Editing a minibinder against Roseburia YfiN

A proline set within a helix, where prolines are uncommon, marked the chosen site on the probable diguanylate cyclase YfiN from Roseburia. All the binding outcomes described here were computed, as were the structures, and none was measured.

The target sequence, possibly a single domain of the protein: MDDMTGLYSKNKLLETVEHMEPKERPVAVIYWDINQLKYVNDTFGHLYGDQLIAKIAGSIRAAVTSEETNAYRYGGDEFLMIIPDGTQEIAEDVIEKWRQVMKPIQKNSEIPVSASVGYAVGKYENIMELIEIADQRMYKDKQLRRQ

The starting minibinder, 92 residues long: GEEGGESEEERRRREEEERRRRRLANDFDIAAGLLFYKYSQRVDLSEELIEELEEELNELLDEFASSDPHFDYGYYYSFLQSVLADIRELRQ

Backbone model:
């Protein structure tokens, strides 16, 4: 468990991935990366950087829709959600819920609160490839937001 | 110096109190965001539903106010009014 966010750690994710059964079970993966964390830390200080992390993590946790769905802090500014039996529609519904939760938070925050997001759908046996694909799609989303 | 300086112990207490307030504000933000989501996806945003949202927002405000004697009622009330305004815009 990650003490700062209350989400599962990367180590817990790797343990979960190792025990995923059955291999052919459908799954969706959603990947987030916090925008402007360095800017917030440099401009407002580390307490505000920590607040940005907490707000993004909390908003992701709020978007969890089932008992078997888990969210993880994958890196310092990266988060992952694994949705057993997830479909494209389910992943898109989770992301839409997350965006709606974020709207008043972004509007009323002292700091820029934003994250880029991507997802992938497939089977348990391909989970590591799905994580990579979701990451790439998140990065493409990040590139578009810079425009 | 004896003037204009904050002791190390005073700084630690101030920073810890600030972290506590920020955590409380974050918890409030998330709860309010969930309420916004709940009502924003409704197709038929009647006055009755907006009144239900307002009641839930006021209950949220009261819950957090009772958990913290230093609760900034004015700030959070303004936040809730912003949520209500946004929901009313969706109806139009």
């Amino acid at each position: 468990m990650d003490d700062m966010t209350g989400l599962y750690s990367k180590n817990k994710l790797l343990e979960t991935v190792e025990h995923m059964e059955p291999k052919e079970r459908p799954v969706a993966v959603i990947y987030w990366d916090i925008n402007q964390l360095k800017y917030v830390n440099d401009t407002f200080g580390h307490l505000y950087g920590d607040q940005l992390i907490a707000k993004i993590a909390g908003s992701i946790r709020a978007a969890v829709t089932s008992e078997e769905t888990n969210a993880y802090r994958y890196g310092g500014d990266e988060f992952l959600m694994i949705i057993p039996d997830g479909t494209q529609e389910i992943a898109e519904d989770v992301i839409e819920k997350w965006r709606q939760v974020m709207k008043p938070i972004q509007k009323n925050s002292e700091i820029p609160v934003s994250a880029s997001v991507g997802y992938a759908v497939g089977k348990y046996e391909n989970i590591m490839e799905l994580i990579e694909i979701a990451d790439q799609r998140m990065y493409k989303d990040k590139q578009l937001r810079r425009q | 110096g004896e003037e204009g300086g904050e002791s190390e112990e005073e700084r630690r207490r101030r920073e810890e109190e600030e972290r506590r307030r920020r955590r409380l504000a974050n918890d409030f933000d998330i709860a309010a965001g969930l309420l916004f989501y709940k009502y924003s996806q409704r197709v038929d945003l009647s006055e009755e539903l907006i009144e239900e949202l307002e009641e839930e927002l006021n209950e949220l405000l009261d819950e957090f106010a009772s958990s913290d004697p230093h609760f900034d009622y004015g700030y959070y009330y303004s936040f809730l009014q912003s949520v209500l305004a946004d929901i009313r815009e969706l109806r139009q």

The binder met the target with its first and third helices, and its Phe36 and Phe79 both rested on that proline, target Pro104. Along helix 1, binder Asn26, Ile30 and Leu34 followed the target surface from Ala54 to Ala62, Asp29 paired with target Lys55, and Tyr37 lay against target Lys97 and Gln100. From helix 3, binder Tyr75 and Asp86 reached target Asn108 and Lys107, respectively. Every edit was made to the binder, and each trial was built on and compared with the running best, initially this design.

Trial 1. Leu34→Asn made predicted affinity fall sharply. The leucine, on helix 1, had rested against target Ala62, whereas the variant could not be placed on the target with confidence. Alanine offers only a methyl side chain, so a short, polar amide was probably a poor substitute for a hydrocarbon partner. The edit was dropped.

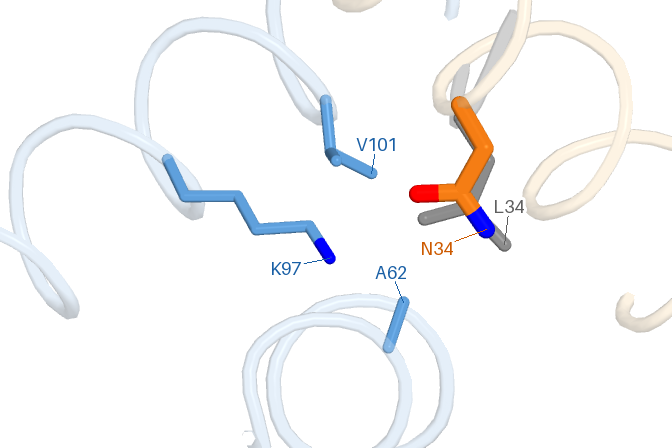
Leu34→Asn near target Ala62, Lys97 and Val101, with the old side chain in gray, the new one in orange and target residues in blue. These views use one predicted model apiece and draw its polar contacts as dashes; some don't hold up in repeat predictions, and the text doesn't count them.

Trial 2. With Ile30→Ala/Phe79→Leu, predicted affinity fell. On helix 1, alanine still touched target Gly58 but no longer reached Ser59; on helix 3, leucine kept the ring's contacts with target Pro104 and Asn108. Binder Asp27 gained a salt bridge to target Arg61, while binder Tyr75 lost its hydrogen bond to the backbone of target Asn108. Both edits removed nonpolar bulk, so neither could be blamed alone, and neither was kept.

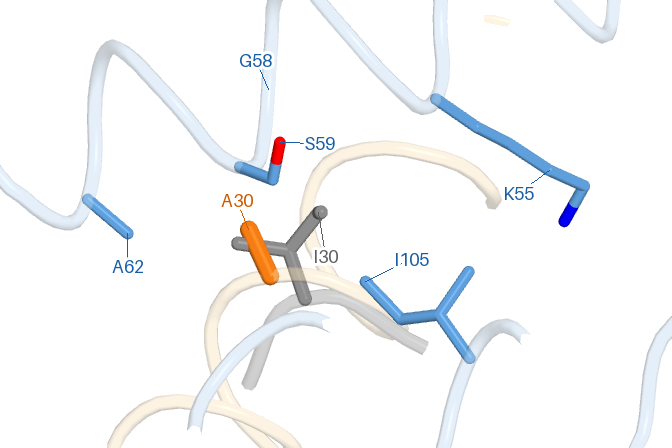
Ile30→Ala with target Lys55, Gly58, Ser59, Ala62 and Ile105.

Trial 3. Asp29→Ser/Tyr75→Val brought a large fall in predicted affinity. The aspartate had formed a salt bridge with target Lys55 and leaned on Ile105, and the tyrosine had hydrogen-bonded to the target backbone at Asn108. No reliable bound arrangement emerged afterward. Losing the charge, the tyrosine's reach or both could have been responsible, and the pair was discarded.

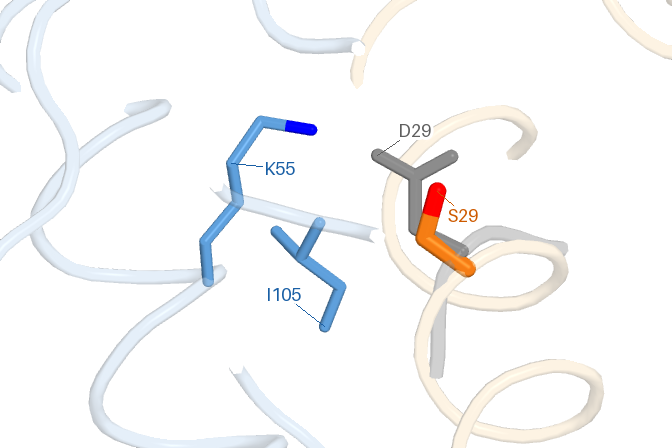
Asp29→Ser beside target Lys55 and Ile105, with the variant overlaid on the earlier design's pose.

Trial 4. After Gly33→Ile, predicted affinity fell steeply. This helix 1 glycine had only grazed target Gln100, Val101 and Pro104, which might suggest a gap waiting to be filled. Yet the variant found no convincing placement, probably because a large branched side chain needed more room than the gap offered. Glycine stayed.

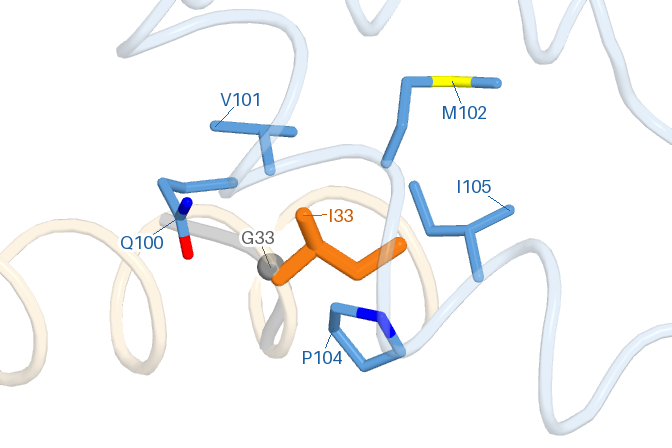
Gly33→Ile superimposed on the earlier design's pose, among target Gln100, Val101, Met102, Pro104 and Ile105.

Trial 5. The edit was Leu34→Glu, and predicted affinity fell. Like leucine, glutamate lay against target Ala62. Its two methylene groups may have preserved some nonpolar contact, which would explain a milder loss than with asparagine, but a charged tip probably suited this patch poorly. The starting design remained the running best.

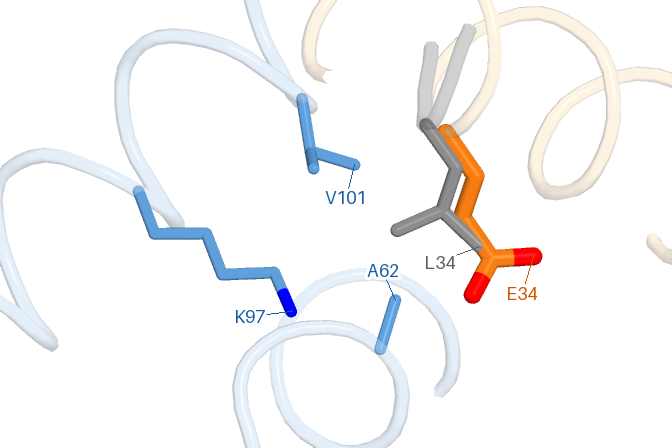
Leu34→Glu with target Ala62, Lys97 and Val101.

Trial 6. With Arg22→His, predicted affinity rose. The helix 1 arginine had merely brushed target Leu47, Tyr48 and Gln51, whereas histidine settled against them. A compact aromatic ring plausibly matched this partly hydrophobic patch better than a long, flexible, charged chain. Nearby, binder Glu18 came into contact with target Leu47, and binder Asn26 exchanged its contact with target Ala54 for a hydrogen bond to Lys55. This became the running best.

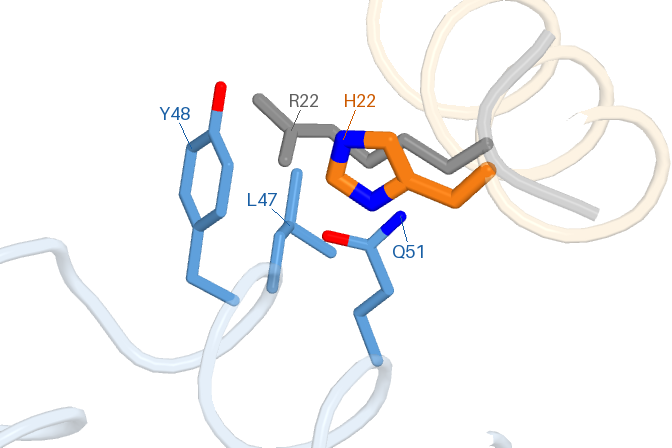
Arg22→His beside target Leu47, Tyr48 and Gln51.

Trial 7. Arg19→Gln led to a fall in predicted affinity. Both side chains touched target Leu47 from helix 1, so the local contacts did not explain the result. The visible losses lay on helix 3, where binder Ser82 gave up a hydrogen bond to target Asn108 and binder Asp86 no longer packed against target Lys107. Arginine was retained.

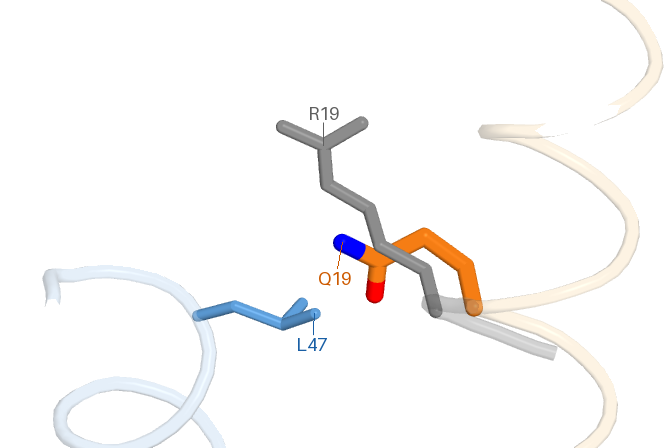
Arg19→Gln next to target Leu47.

Trial 8. When Asn26→Lys was tried, predicted affinity fell a long way. The helix 1 asparagine had hydrogen-bonded to target Gln51 and Lys55. Lysine made no consistent contact, and the binder sat differently on the target. A longer, positive side chain that cannot accept hydrogen bonds was probably an unwelcome neighbor for target Lys55. The edit was set aside.

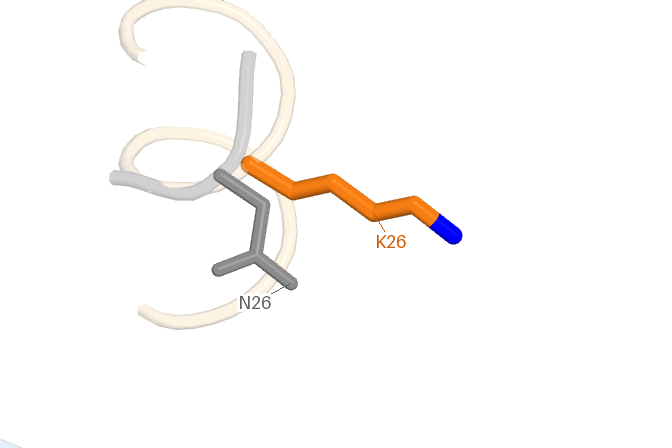
Asn26→Lys, with the old binder overlaid on the new pose and no target residue near enough to draw.

Trial 9. Ile30→Val produced a steep fall in predicted affinity. Like alanine earlier, valine kept contact with target Gly58 but lost Ser59. Such small target residues probably required the binder to supply the reach, so isoleucine stayed. The contacts did not show why this fall exceeded that of trial 2, although that trial had a second edit and a different parent.

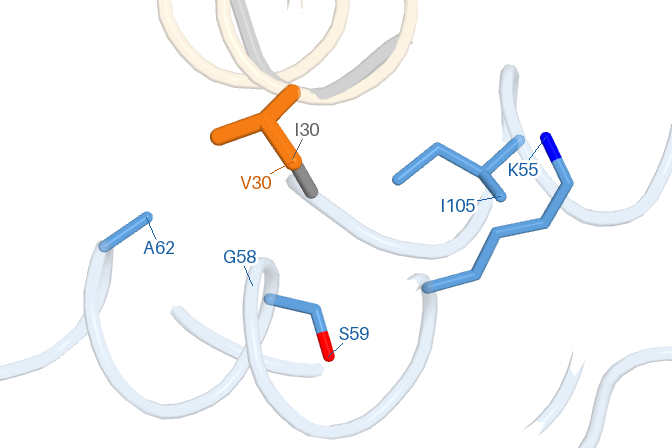
Ile30→Val with target Lys55, Gly58, Ser59, Ala62 and Ile105.

Trial 10. Asp86→Glu left predicted affinity about the same. On helix 3, the longer acid preserved the salt bridge with target Lys107 while its packing shifted from that lysine to target Lys103. Lysines are flexible and could presumably meet a carboxylate at either distance. The running best kept its aspartate.

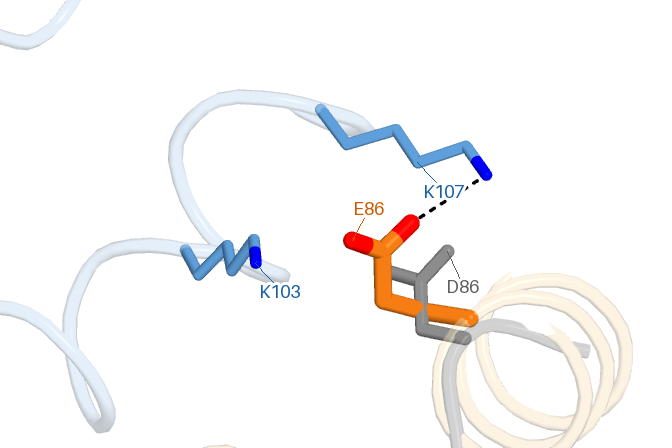
Asp86→Glu near target Lys103 and Lys107.

Trial 11. Following Ser82→Ala, predicted affinity fell heavily. The helix 3 serine had hydrogen-bonded to target Asn108, and alanine, lacking the hydroxyl, held no lasting contact. Packing was also lost between binder Phe36 and target Gln100, and between binder Asp86 and target Lys107. The small polar group may therefore have helped to position its neighbors as well. Serine was kept.

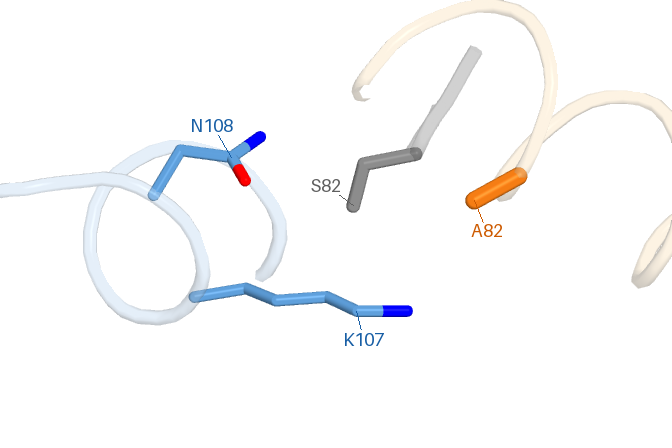
Ser82→Ala beside target Lys107 and Asn108.

Trial 12. With Phe36→Pro, predicted affinity fell sharply. The phenyl ring had covered target Gln100, Lys103 and Pro104, and the variant had no dependable docking position. Proline removed that broad surface and, having no backbone amide hydrogen, may also have distorted helix 1. The edit went no further.

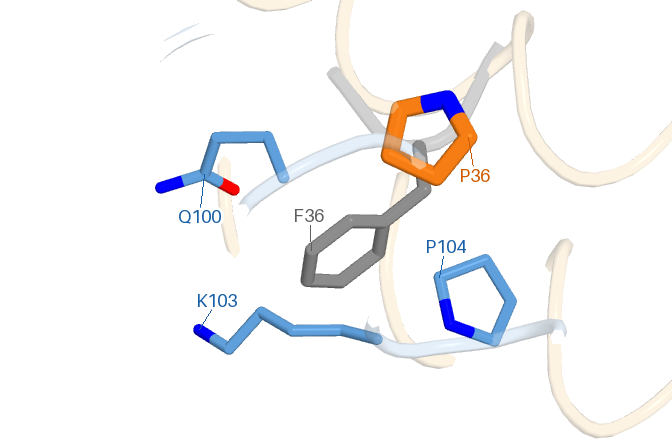
Phe36→Pro with target Gln100, Lys103 and Pro104.

Trial 13. Gly33→Ser/Phe36→Tyr gave a rise in predicted affinity. Where glycine had hardly made contact, serine hydrogen-bonded to the backbone of target Val101 and nestled against Val101, Pro104 and Ile105. Tyrosine held on to target Gln100 and Pro104, though not Lys103. Binder Phe79 also reached target Ile105, while binder Leu34 lost a contact with target Val101. The new contacts suggested that serine fitted a space too tight for isoleucine, but neither edit was tested alone. Both joined His22 in the running best.

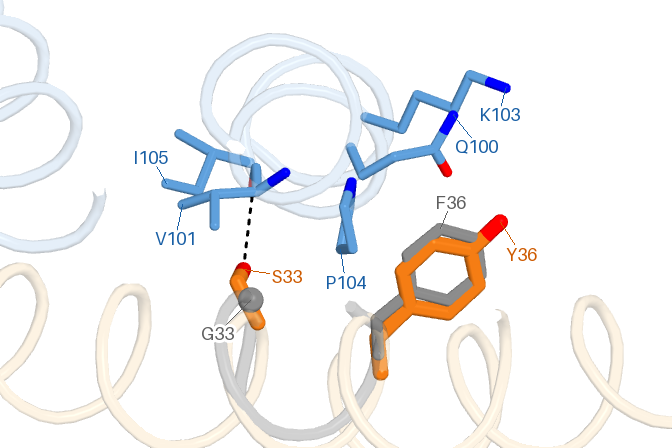
Gly33→Ser/Phe36→Tyr among target Gln100, Val101, Lys103, Pro104 and Ile105.

Trial 14. Asn26→Asp caused a large fall in predicted affinity. A salt bridge to target Lys55 replaced the hydrogen bonds to Gln51 and Lys55, and binder Glu15 lost touch with target Leu47. That lysine already had a partner in binder Asp29, so another acid may have added little. Together with trial 8, this suggested a need for a neutral amide, able both to donate and to accept hydrogen bonds. Asparagine stayed.

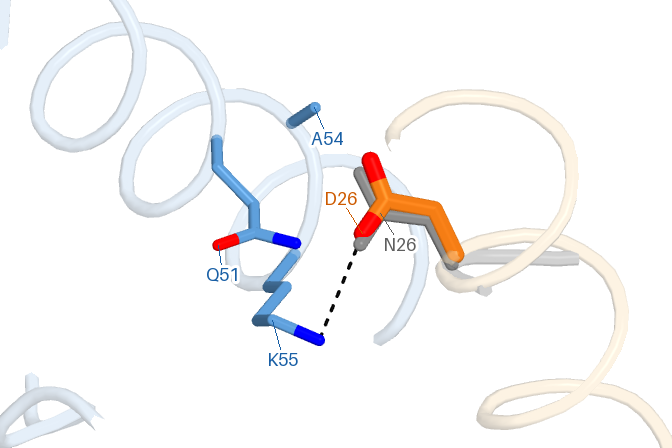
Asn26→Asp near target Gln51, Ala54 and Lys55.

Trial 15. Next came Phe79→Thr, and predicted affinity fell steeply. The ring had spanned target Pro104, Ile105 and Asn108, whereas threonine only skimmed Asn108. Over on helix 1, binder Asn26 lost its hydrogen bonds to target Gln51 and Lys55. A large hydrophobic side chain here probably steadied the wider interface, consistent with leucine preserving the local contacts in trial 2. The edit was dropped.

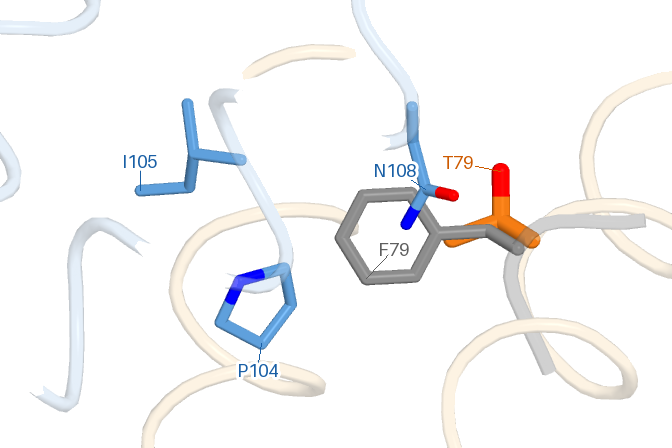
Phe79→Thr with target Pro104, Ile105 and Asn108.

Trial 16. Ser33→Leu made predicted affinity fall far below that of the running best. Leucine had no hydroxyl to bond with the backbone of target Val101, and no trustworthy complex was predicted. As with isoleucine, its bulk probably could not fit against target Val101, Pro104 and Ile105, despite their nonpolar character. Serine remained.

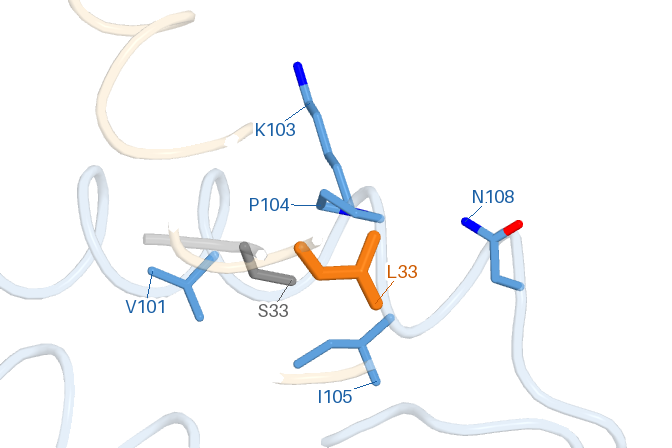
Ser33→Leu overlaid on the earlier design's pose, with target Val101, Lys103, Pro104, Ile105 and Asn108.

Trial 17. After Ala25→Ser, predicted affinity held roughly level. The helix 1 alanine had glanced off target Gln51, and serine made similarly faint contact with Gln51 and Lys55. Binder Asn26 lost its hydrogen bond to target Gln51 at no clear cost, so that bond alone was unlikely to explain trial 14. Position 25 appeared peripheral, and the edit was not carried forward.

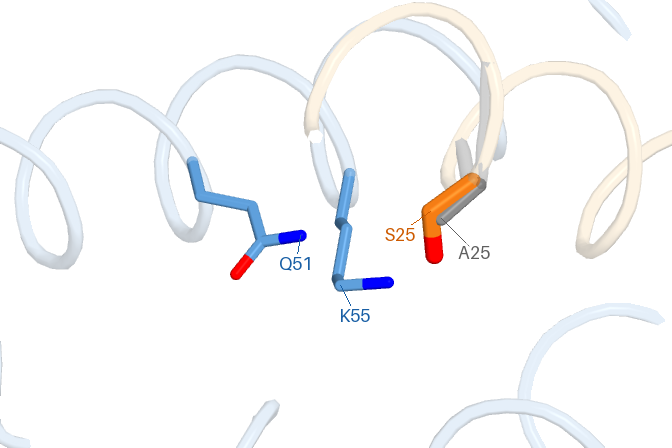
Ala25→Ser beside target Gln51 and Lys55.

Trial 18. The edit was Glu18→Leu, and predicted affinity rose. Glutamate, a turn before His22 on helix 1, had touched only target Leu47; leucine lay against both Leu47 and Tyr48. It probably covered these hydrophobic side chains without the cost of drawing a charge partly out of water. The variant became the running best.

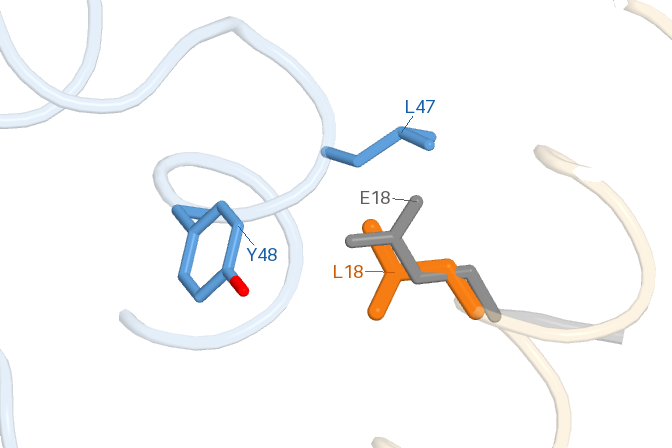
Glu18→Leu next to target Leu47 and Tyr48.

Trial 19. With Tyr36→Thr, predicted affinity fell. The ring had rested on target Gln100 and Pro104, while threonine, probably too short, made no persistent contact. Binder Asp29 and Tyr75 gained hydrogen bonds to target Asn108, but binder Asn26, Ile30 and Ser33 lost packing against target Lys55, Ser59 and Ile105, respectively. The new polar contacts apparently did not compensate, and tyrosine was kept.

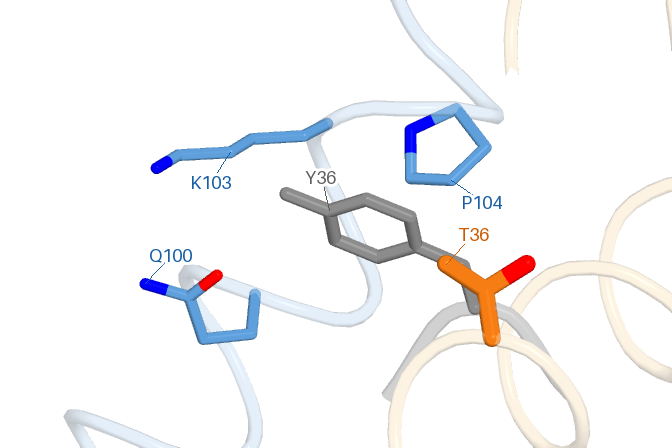
Tyr36→Thr with target Gln100, Lys103 and Pro104.

The best design overall came from trial 18 and carried Glu18→Leu/Arg22→His/Gly33→Ser/Phe36→Tyr. Its predicted affinity was far above that of the start, and its interface was modelled with confidence.

Its sequence: GEEGGESEEERRRREEELRRRHRLANDFDIAASLLYYKYSQRVDLSEELIEELEEELNELLDEFASSDPHFDYGYYYSFLQSVLADIRELRQ

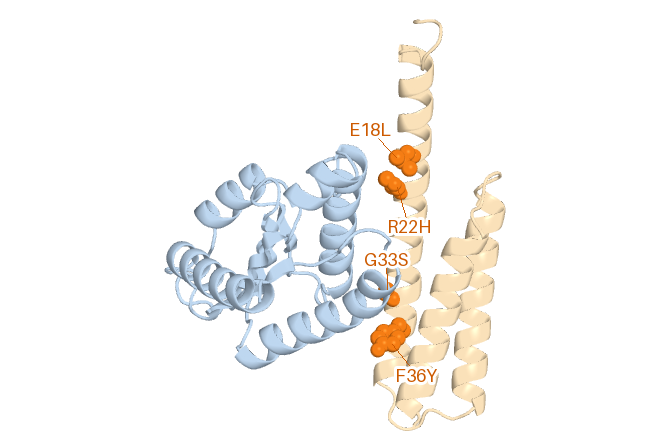
The whole final complex, with the target in pale blue, the binder in pale orange and the side chains that differ from the start as orange spheres.

For this target, the predictions favored a long helix that covered target Leu47 and Tyr48 with leucine at binder position 18 and histidine at 22, with arginine retained at 19. Farther along, they favored a neutral amide at 26 facing target Gln51 and Lys55, isoleucine's full reach at 30 over target Gly58 and Ser59, and a nonpolar leucine at 34 against target Ala62. The acid at binder position 29 kept its salt bridge to target Lys55, although it was never tested alone.

Around target Pro104, the predictions favored a small residue at binder position 33, flanked by aromatic rings at 36 and 79; serine at 33 with tyrosine at 36 was the best combination tried. Helix 3 did best with a hydroxyl at 82 for target Asn108, and either acid served at 86 opposite target Lys107. In the binder, the predictions weighed against bulk at 33, either charge at 26, polar replacements at 34, proline at 36, and shorter side chains at 30, 36 or 79.